Q: How does a small helical binder grip a surface crowded with arginines and lysines, whose charged tips are at home in water, with a few greasy side chains nearby? That is the problem at this site on a YlxR domain-containing protein from Helicobacter.

The target is: MMGFLLRKTEIKIRMCVACRMRQPQKDLLRLKSFENQIMEFDGKGRSFYVCGNCLKNGEKKLLKAVSKIKNAPKDTKNIITWIKERSIA

The starting minibinder is: SYLLEIEILFSELVRLLPNQHNFLEIVEITIDEAIDDRVTKKSDLDSLRDEIEEHLNELKENGEVSDKQFKEGKKIIKKMVKKVFKLLN

Folding the sequences together gives this model.
Amino acid sequence: MMGFLLRKTEIKIRMCVACRMRQPQKDLLRLKSFENQIMEFDGKGRSFYVCGNCLKNGEKKLLKAVSKIKNAPKDTKNIITWIKERSIA
Amino acid sequence: SYLLEIEILFSELVRLLPNQHNFLEIVEITIDEAIDDRVTKKSDLDSLRDEIEEHLNELKENGEVSDKQFKEGKKIIKKMVKKVFKLLN
């Protein structure tokens, strides 16, 4: 993986926050936590990623992982519902 | 450049832990993600550093790295994250 920091045009690999599976960035839902709220990544700050399988089948694992994120949302039930609705749309 | 210094530090980590391919991939992805997302806040980078160090600690607890490798690896990781902060600020 030499040169990963200098290559901007290759497909980027990222990690699902819940299951830690590595996948191309384009195959993952990209989100951020800002001021204790989950939102779509807007180009600023630290993002996190969720894979399709965890959205469909990994709610418990996803809730646990989201609770560990810095500035974690206080209302995790509502946030997980929101994330699932975004993945369907 | 700070990018070159980060690459040199990563190479030092690879030499320290030549057989820990999964861990090295986690470090590479996590650092690349921080740079790509422009994670500029020190508190976010401190959290990111702590996450990487926890993965390394798991390897030590499992007997996969020596105490010397663990101590030196933490030093390298701290230096890498400091350089990411300097690169972005």
């Amino acid at each position: 993986m030499m040169g990963f920091l200098l290559r901007k045009t290759e497909i980027k690999i990222r990690m699902c926050v819940a299951c830690r599976m590595r996948q191309p960035q384009k195959d993952l839902l990209r989100l951020k936590s800002f001021e204790n709220q989950i939102m779509e990544f807007d180009g600023k700050g630290r993002s996190f990623y969720v894979c399709g399988n965890c959205l469909k089948n990994g709610e418990k694992k996803l809730l646990k992982a989201v609770s560990k994120i810095k500035n974690a949302p206080k209302d995790t039930k509502n946030i997980i519902t929101w994330i699932k609705e975004r993945s369907i749309a | 450049s700070y990018l070159l210094e980060i690459e040199i530090l990563f190479s030092e980590l690879v030499r320290l832990l030549p057989n820990q391919h999964n861990f090295l991939e986690i470090v590479e992805i996590t650092i690349d993600e921080a740079i790509d997302d422009r994670v500029t806040k020190k508190s976010d980078l401190d959290s990111l550093r702590d996450e990487i160090e926890e993965h390394l600690n798991e390897l030590k607890e499992n007997g996969e790295v020596s105490d010397k490798q663990f101590k030196e690896g933490k030093k390298i990781i701290k230096k890498m994250v400091k350089k990411v902060f300097k690169l972005l600020n």

A: We can compare each mutant with the current lead, the best design up to that point. All structures and binding effects here are computed, not measured in a laboratory.

Q: Does the binder gain or lose affinity with Glu28Ile?

A: Neither; predicted affinity is about the same. Both side chains lie against target Phe4 from the binder's second helix, so that contact apparently needs no charge. The starting design stays.

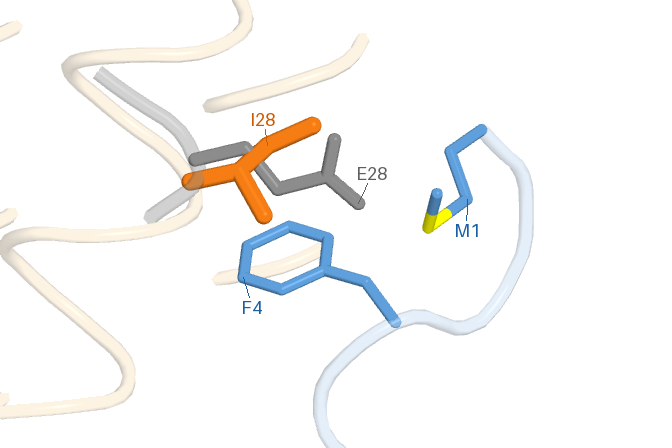
Glu28Ile near target Met1 and Phe4, with the old side chain gray, the new one orange and target residues blue. Here and below, any dashes link polar atoms that lie close in one sampled model; the discussion ignores those that don't recur across predictions.

Q: How does binding shift, if at all, with Glu33Ala?

A: It shifts upward in the prediction. In helix 2, glutamate rests against target Arg14 and Tyr49 without forming a salt bridge, while alanine keeps only the Arg14 contact. Removing a poorly paired charge may lower the cost of shedding water. This mutant becomes the current lead.

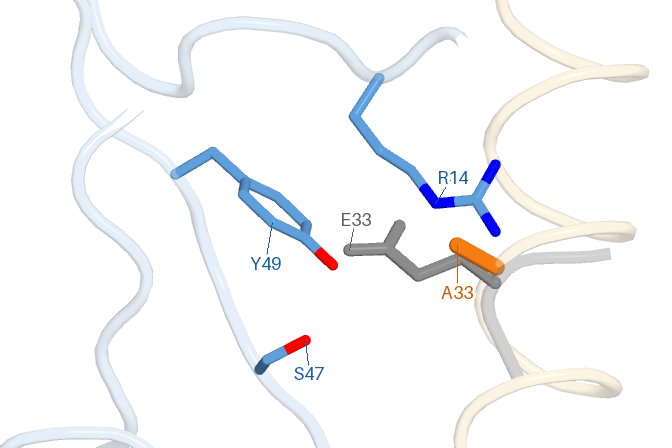
Glu33Ala beside target Arg14, Ser47 and Tyr49.

Q: If we make Glu28Asp, Asp37Phe and Leu48Arg, do we lose affinity?

A: Yes, predicted affinity falls steeply, and no reliable complex emerges. In the current lead, Glu28 touches target Met2, Leu48 touches target Arg46, and Asp37 forms a salt bridge to target Arg30 and hydrogen bonds to target Ser47. Losing those bonds or bringing arginines together could hurt, but the effects cannot be separated.

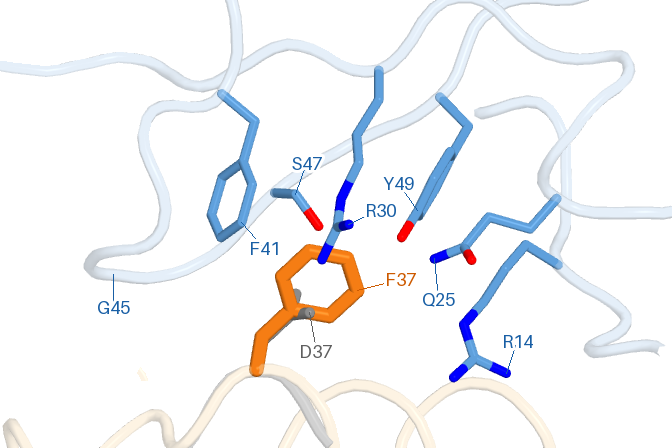
Asp37Phe overlaid on the earlier pose, near target Arg30, Phe41 and Ser47.

Q: Does Asp37Leu alone hold the target more tightly?

A: Seemingly not; its modelled grip loosens greatly, leaving its placement uncertain. Leucine is close to aspartate in size, but it can neither pair with target Arg30 nor accept hydrogen bonds from target Ser47. This helix 2 position appears to need that polar chemistry.

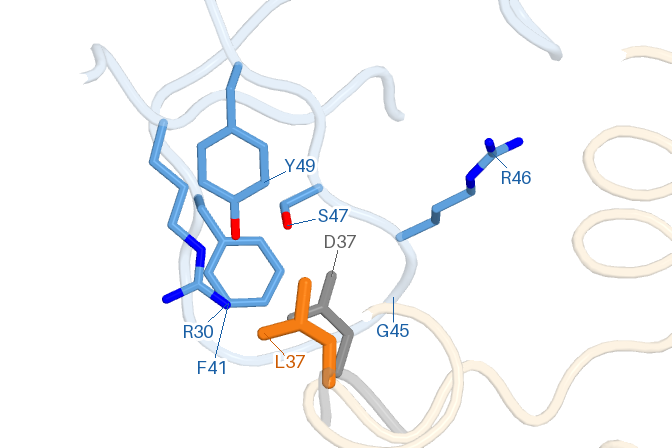
Asp37Leu overlaid on the earlier pose, near target Arg30 and Ser47.

Q: Is affinity gained or lost with Glu25Tyr, Asp32Trp and Ser43Trp?

A: Much is predicted to be lost, with no dependable bound arrangement. In the current lead, Glu25 pairs with target Arg22 and Asp32 with target Arg7 and Arg14, while Ser43 grazes target Lys70. The aromatic rings remove charge and add bulk, and either could be responsible.

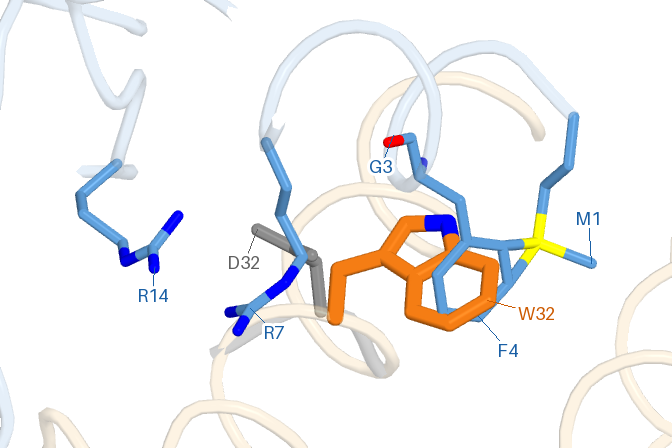
Asp32Trp overlaid on the earlier pose, near target Phe4, Arg7 and Arg14.

Q: Which way, if either, does Glu58Gln shift binding?

A: Sharply downward, by prediction. Glu58 in helix 3 forms a salt bridge with target Arg20, whereas glutamine finds no lasting partner. Binder His55 also stops lying against that arginine. Since glutamine has nearly the same shape, the charge is probably what matters.

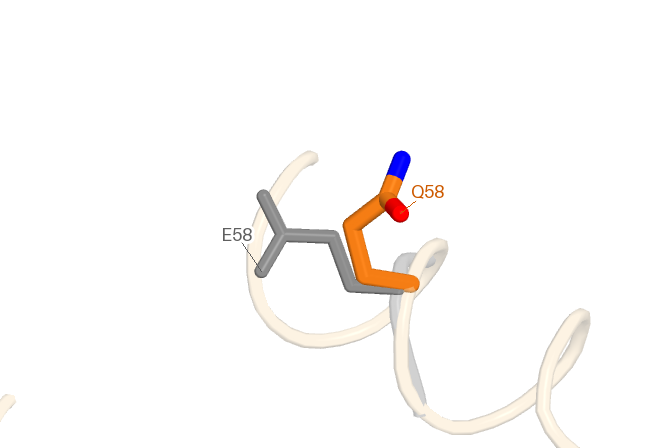
Glu58Gln with the old binder overlaid on the new pose and no target residue close enough to draw.

Q: Do Ser43Asp, Ser47Asp and Glu51Asp together cost affinity?

A: No, predicted affinity is roughly kept. Along helix 3, Asp43 still only brushes target Lys70, and Asp51 preserves the salt bridge to target Arg46. Asp47 gains a bridge to target Lys70 as binder Asp44 loses its own, so the lysine may simply trade partners. The current lead stands.

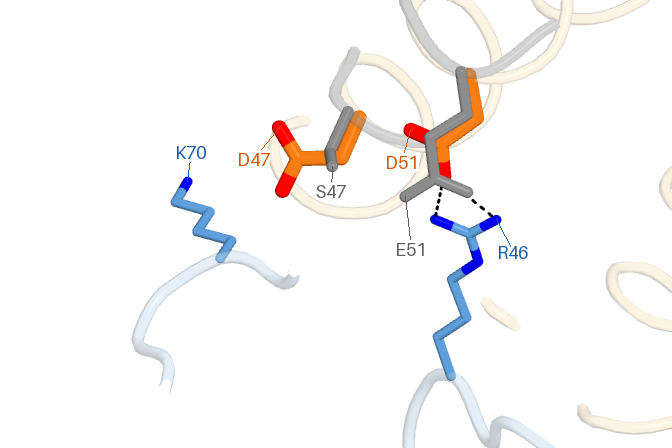
Ser47Asp and Glu51Asp with target Arg46 and Lys70.

Q: Does Phe10Tyr give a tighter hold?

A: Seemingly not; the computed grip stays similar. This helix 1 ring contacts target Met1 as phenylalanine and target Phe4 as tyrosine. The added hydroxyl makes no hydrogen bond to the target, and the mutation is not kept.

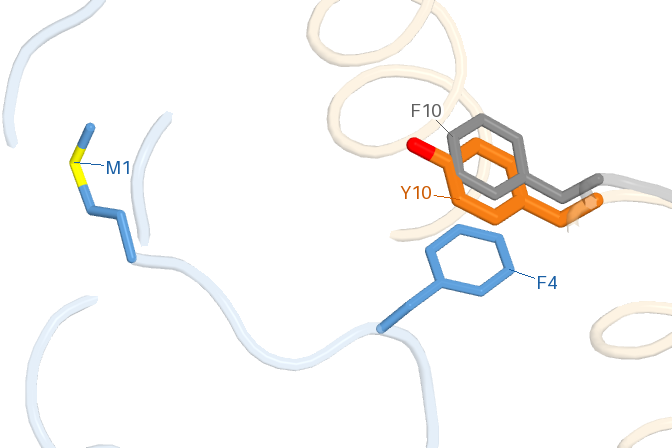
Phe10Tyr beside target Met1 and Phe4.

Q: Does a mutant with Asn22Asp, Asp37Asn and Ser43Asn gain or lose affinity?

A: It loses a great deal in the prediction and cannot be placed reliably. Beforehand, Asn22 hydrogen-bonds to target Arg22 and Ser43 skims target Lys70. Asparagine at 37 could still form hydrogen bonds but lacks the charge for target Arg30. That fits the leucine result, though the other mutations may contribute.

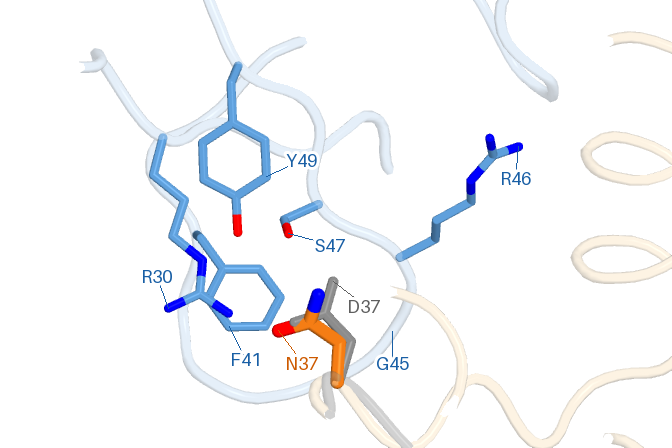
Asp37Asn overlaid on the earlier pose, near target Arg30 and Ser47.

Q: Can you tell me how binding shifts with Glu51Asp by itself?

A: It is predicted to shift upward, making this the current lead. Either acid forms a salt bridge with target Arg46. The shorter one may give up less freedom on binding, but the contacts do not explain the gain, which was absent when Ser43Asp and Ser47Asp came along.

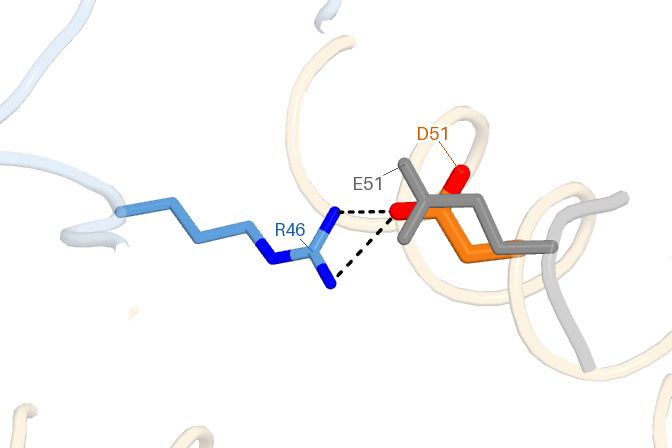
Glu51Asp beside target Arg46.

Q: If we make Ile31Trp, Ala33Asp and His55Trp, does affinity drop?

A: Yes, computed affinity drops a long way. Position 31 has no persistent target contact either way. Asp33 adds salt bridges to target Arg14 and Arg30 and a hydrogen bond to target Tyr49. Trp55 lies against target Met15 and Arg20 but lacks histidine's hydrogen bond to the latter, and binder Asp32 loses its bridge to target Arg7. The new bonds may not repay burying a charge, although no single mutation can be blamed.

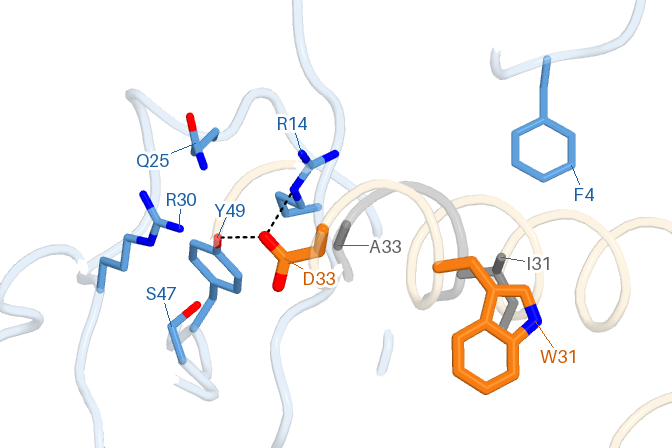
Ala33Asp and Ile31Trp with target Phe4, Arg14, Arg30 and Tyr49.

Q: Do Ser43Asp, Ser47Glu and Leu48Val tighten the grip?

A: Seemingly yes; predicted binding improves, and all three enter the current lead. Binder Ser47 merely rests against target Lys70, whereas glutamate also hydrogen-bonds to its backbone and forms a salt bridge with target Arg46. Asp43 touches that lysine without serine's hydrogen bond, and Val48 keeps leucine's contact with the arginine. Binder Glu7 and Ile35 also gain contact with target Leu5. Glutamate's reach may help, but the credit belongs to the set.

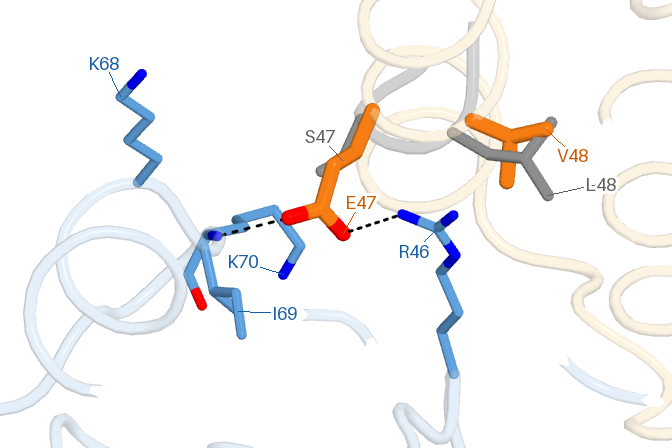
Ser47Glu and Leu48Val near target Arg46 and Lys70.

Q: Does Ile29Val gain affinity or lose it?

A: It loses predicted affinity. Both side chains sit in the middle of helix 2 against target Ile13, Arg14 and Arg22. Arginine has a greasy stem beneath its charged tip, and valine, a carbon smaller, probably fills the space between these residues less well.

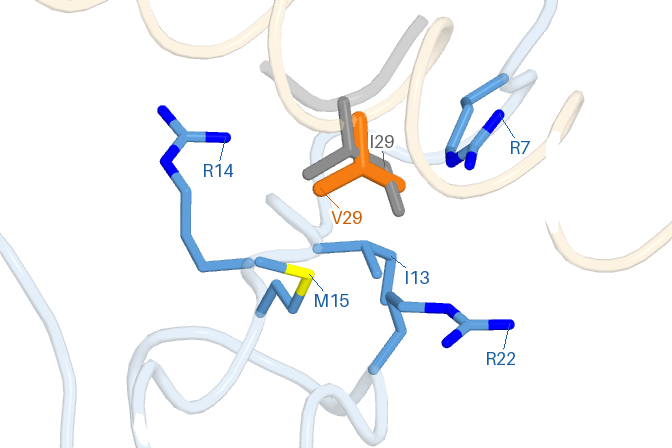
Ile29Val among target Ile13, Arg14 and Arg22.

Q: Is there any shift in binding with Asp36Asn?

A: Modelled binding shifts downward. Asp36 in helix 2 forms salt bridges with target Lys12 and Arg14, while neutral asparagine only grazes the arginine. Binder Asp37 picks up a bridge to target Arg14 but loses its hold on target Phe41 and the backbone of target Ser47, which apparently fails to compensate.

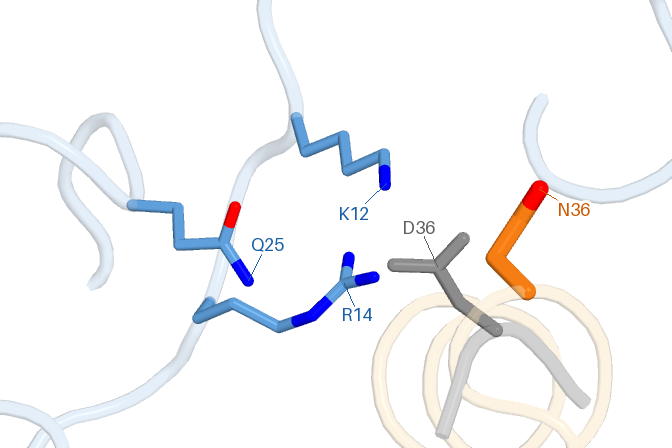
Asp36Asn near target Lys12, Arg14 and Gln25.

Q: Would we lose affinity with Ile29Gln?

A: Yes, the predicted fall is large. Glutamine still touches target Ile13 and hydrogen-bonds to target Arg22, but gives up isoleucine's packing against target Arg14 and Arg22. Together with valine, it suggests that nonpolar bulk is worth more here than a hydrogen bond.

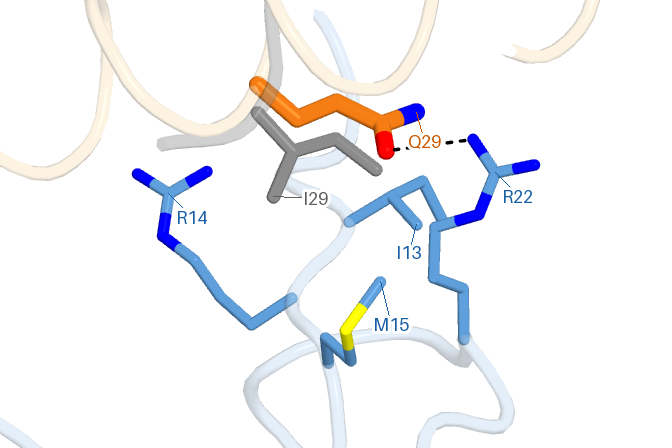
Ile29Gln among target Ile13, Arg14, Met15 and Arg22.

Q: Does the Asp37Thr mutant hold on more tightly?

A: Seemingly not; its predicted grip is far looser, with no trustworthy bound structure. Aspartate engages target Arg30, Phe41 and Ser47 together, and threonine's short, uncharged branch presumably cannot reproduce that network.

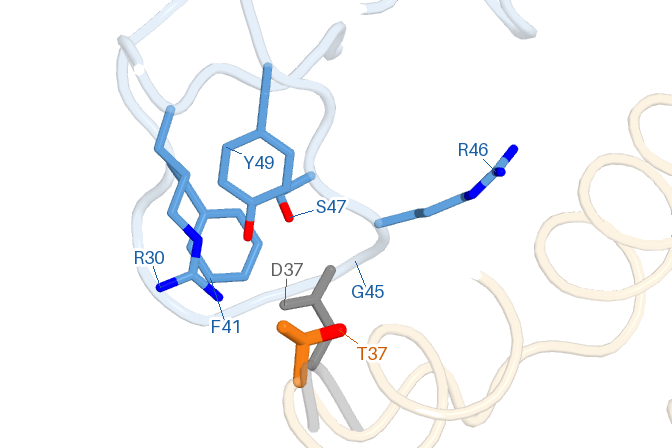
Asp37Thr overlaid on the earlier pose, near target Arg30, Phe41 and Ser47.

Q: Is Ile35Ala a gain or a loss for affinity?

A: A large predicted loss. Ile35 reaches from helix 2 to target Leu5, and alanine falls short. Binder Glu7 also loses packing against target Gly3 and Leu5, as does binder Ile26 against target Met15. The isoleucine may help seat the target's N-terminal loop.

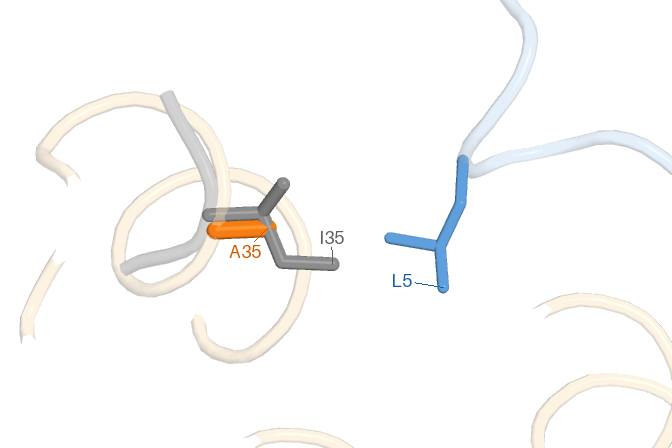
Ile35Ala beside target Leu5.

Q: How does binding respond to Asp36Arg?

A: It shifts far downward in the prediction, and no convincing complex forms. The acid that pairs with target Lys12 and Arg14 becomes a long, positive side chain. Repulsion or crowding could explain why this costs more than asparagine does.

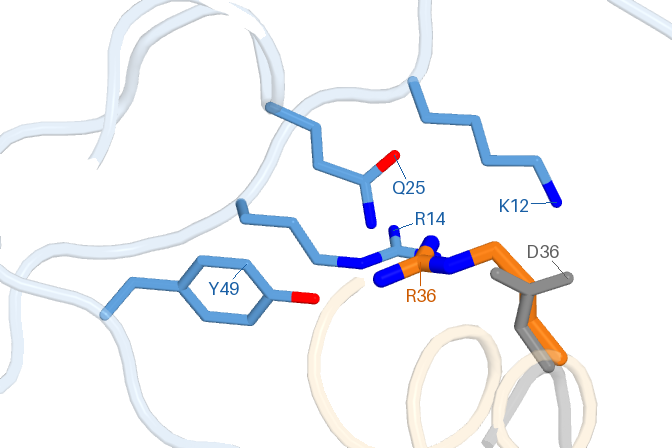
Asp36Arg overlaid on the earlier pose, near target Lys12 and Arg14.

Q: Which design ranks highest overall?

A: The one carrying Glu33Ala, Ser43Asp, Ser47Glu, Leu48Val and Glu51Asp. It is predicted to bind far better than the starting design, with a confidently modelled interface.

Its sequence is: SYLLEIEILFSELVRLLPNQHNFLEIVEITIDAAIDDRVTKKDDLDEVRDDIEEHLNELKENGEVSDKQFKEGKKIIKKMVKKVFKLLN

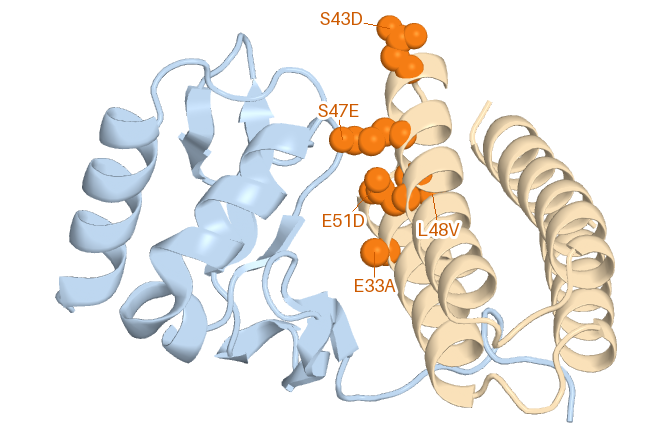
The final complex, with the target pale blue, the binder pale orange and side chains that differ from the start as orange spheres.

Q: What does this target want from a binder?

A: The predictions favor well-placed acids. The clearest cases are binder Asp37 against target Arg30 and Ser47, Asp36 against target Lys12 and Arg14, and Glu58 against target Arg20. Binder Glu25 and Asp32 also pair with arginines, though neither is tested alone. Around target Arg46 and Lys70, they favor Asp51 and, as a group, Asp43, Glu47 and Val48.

They also favor substantial nonpolar side chains, with Ile29 against target Ile13 and the arginine stems and Ile35 against target Leu5, while small, neutral alanine does best of those tried at 33. Binder positions 10 and 28 tolerate the substitutions tested. The changes to avoid are neutralizing or reversing the key acids, shrinking either isoleucine and making position 29 polar. Even on so positive a surface, an extra acid does not always improve predicted binding.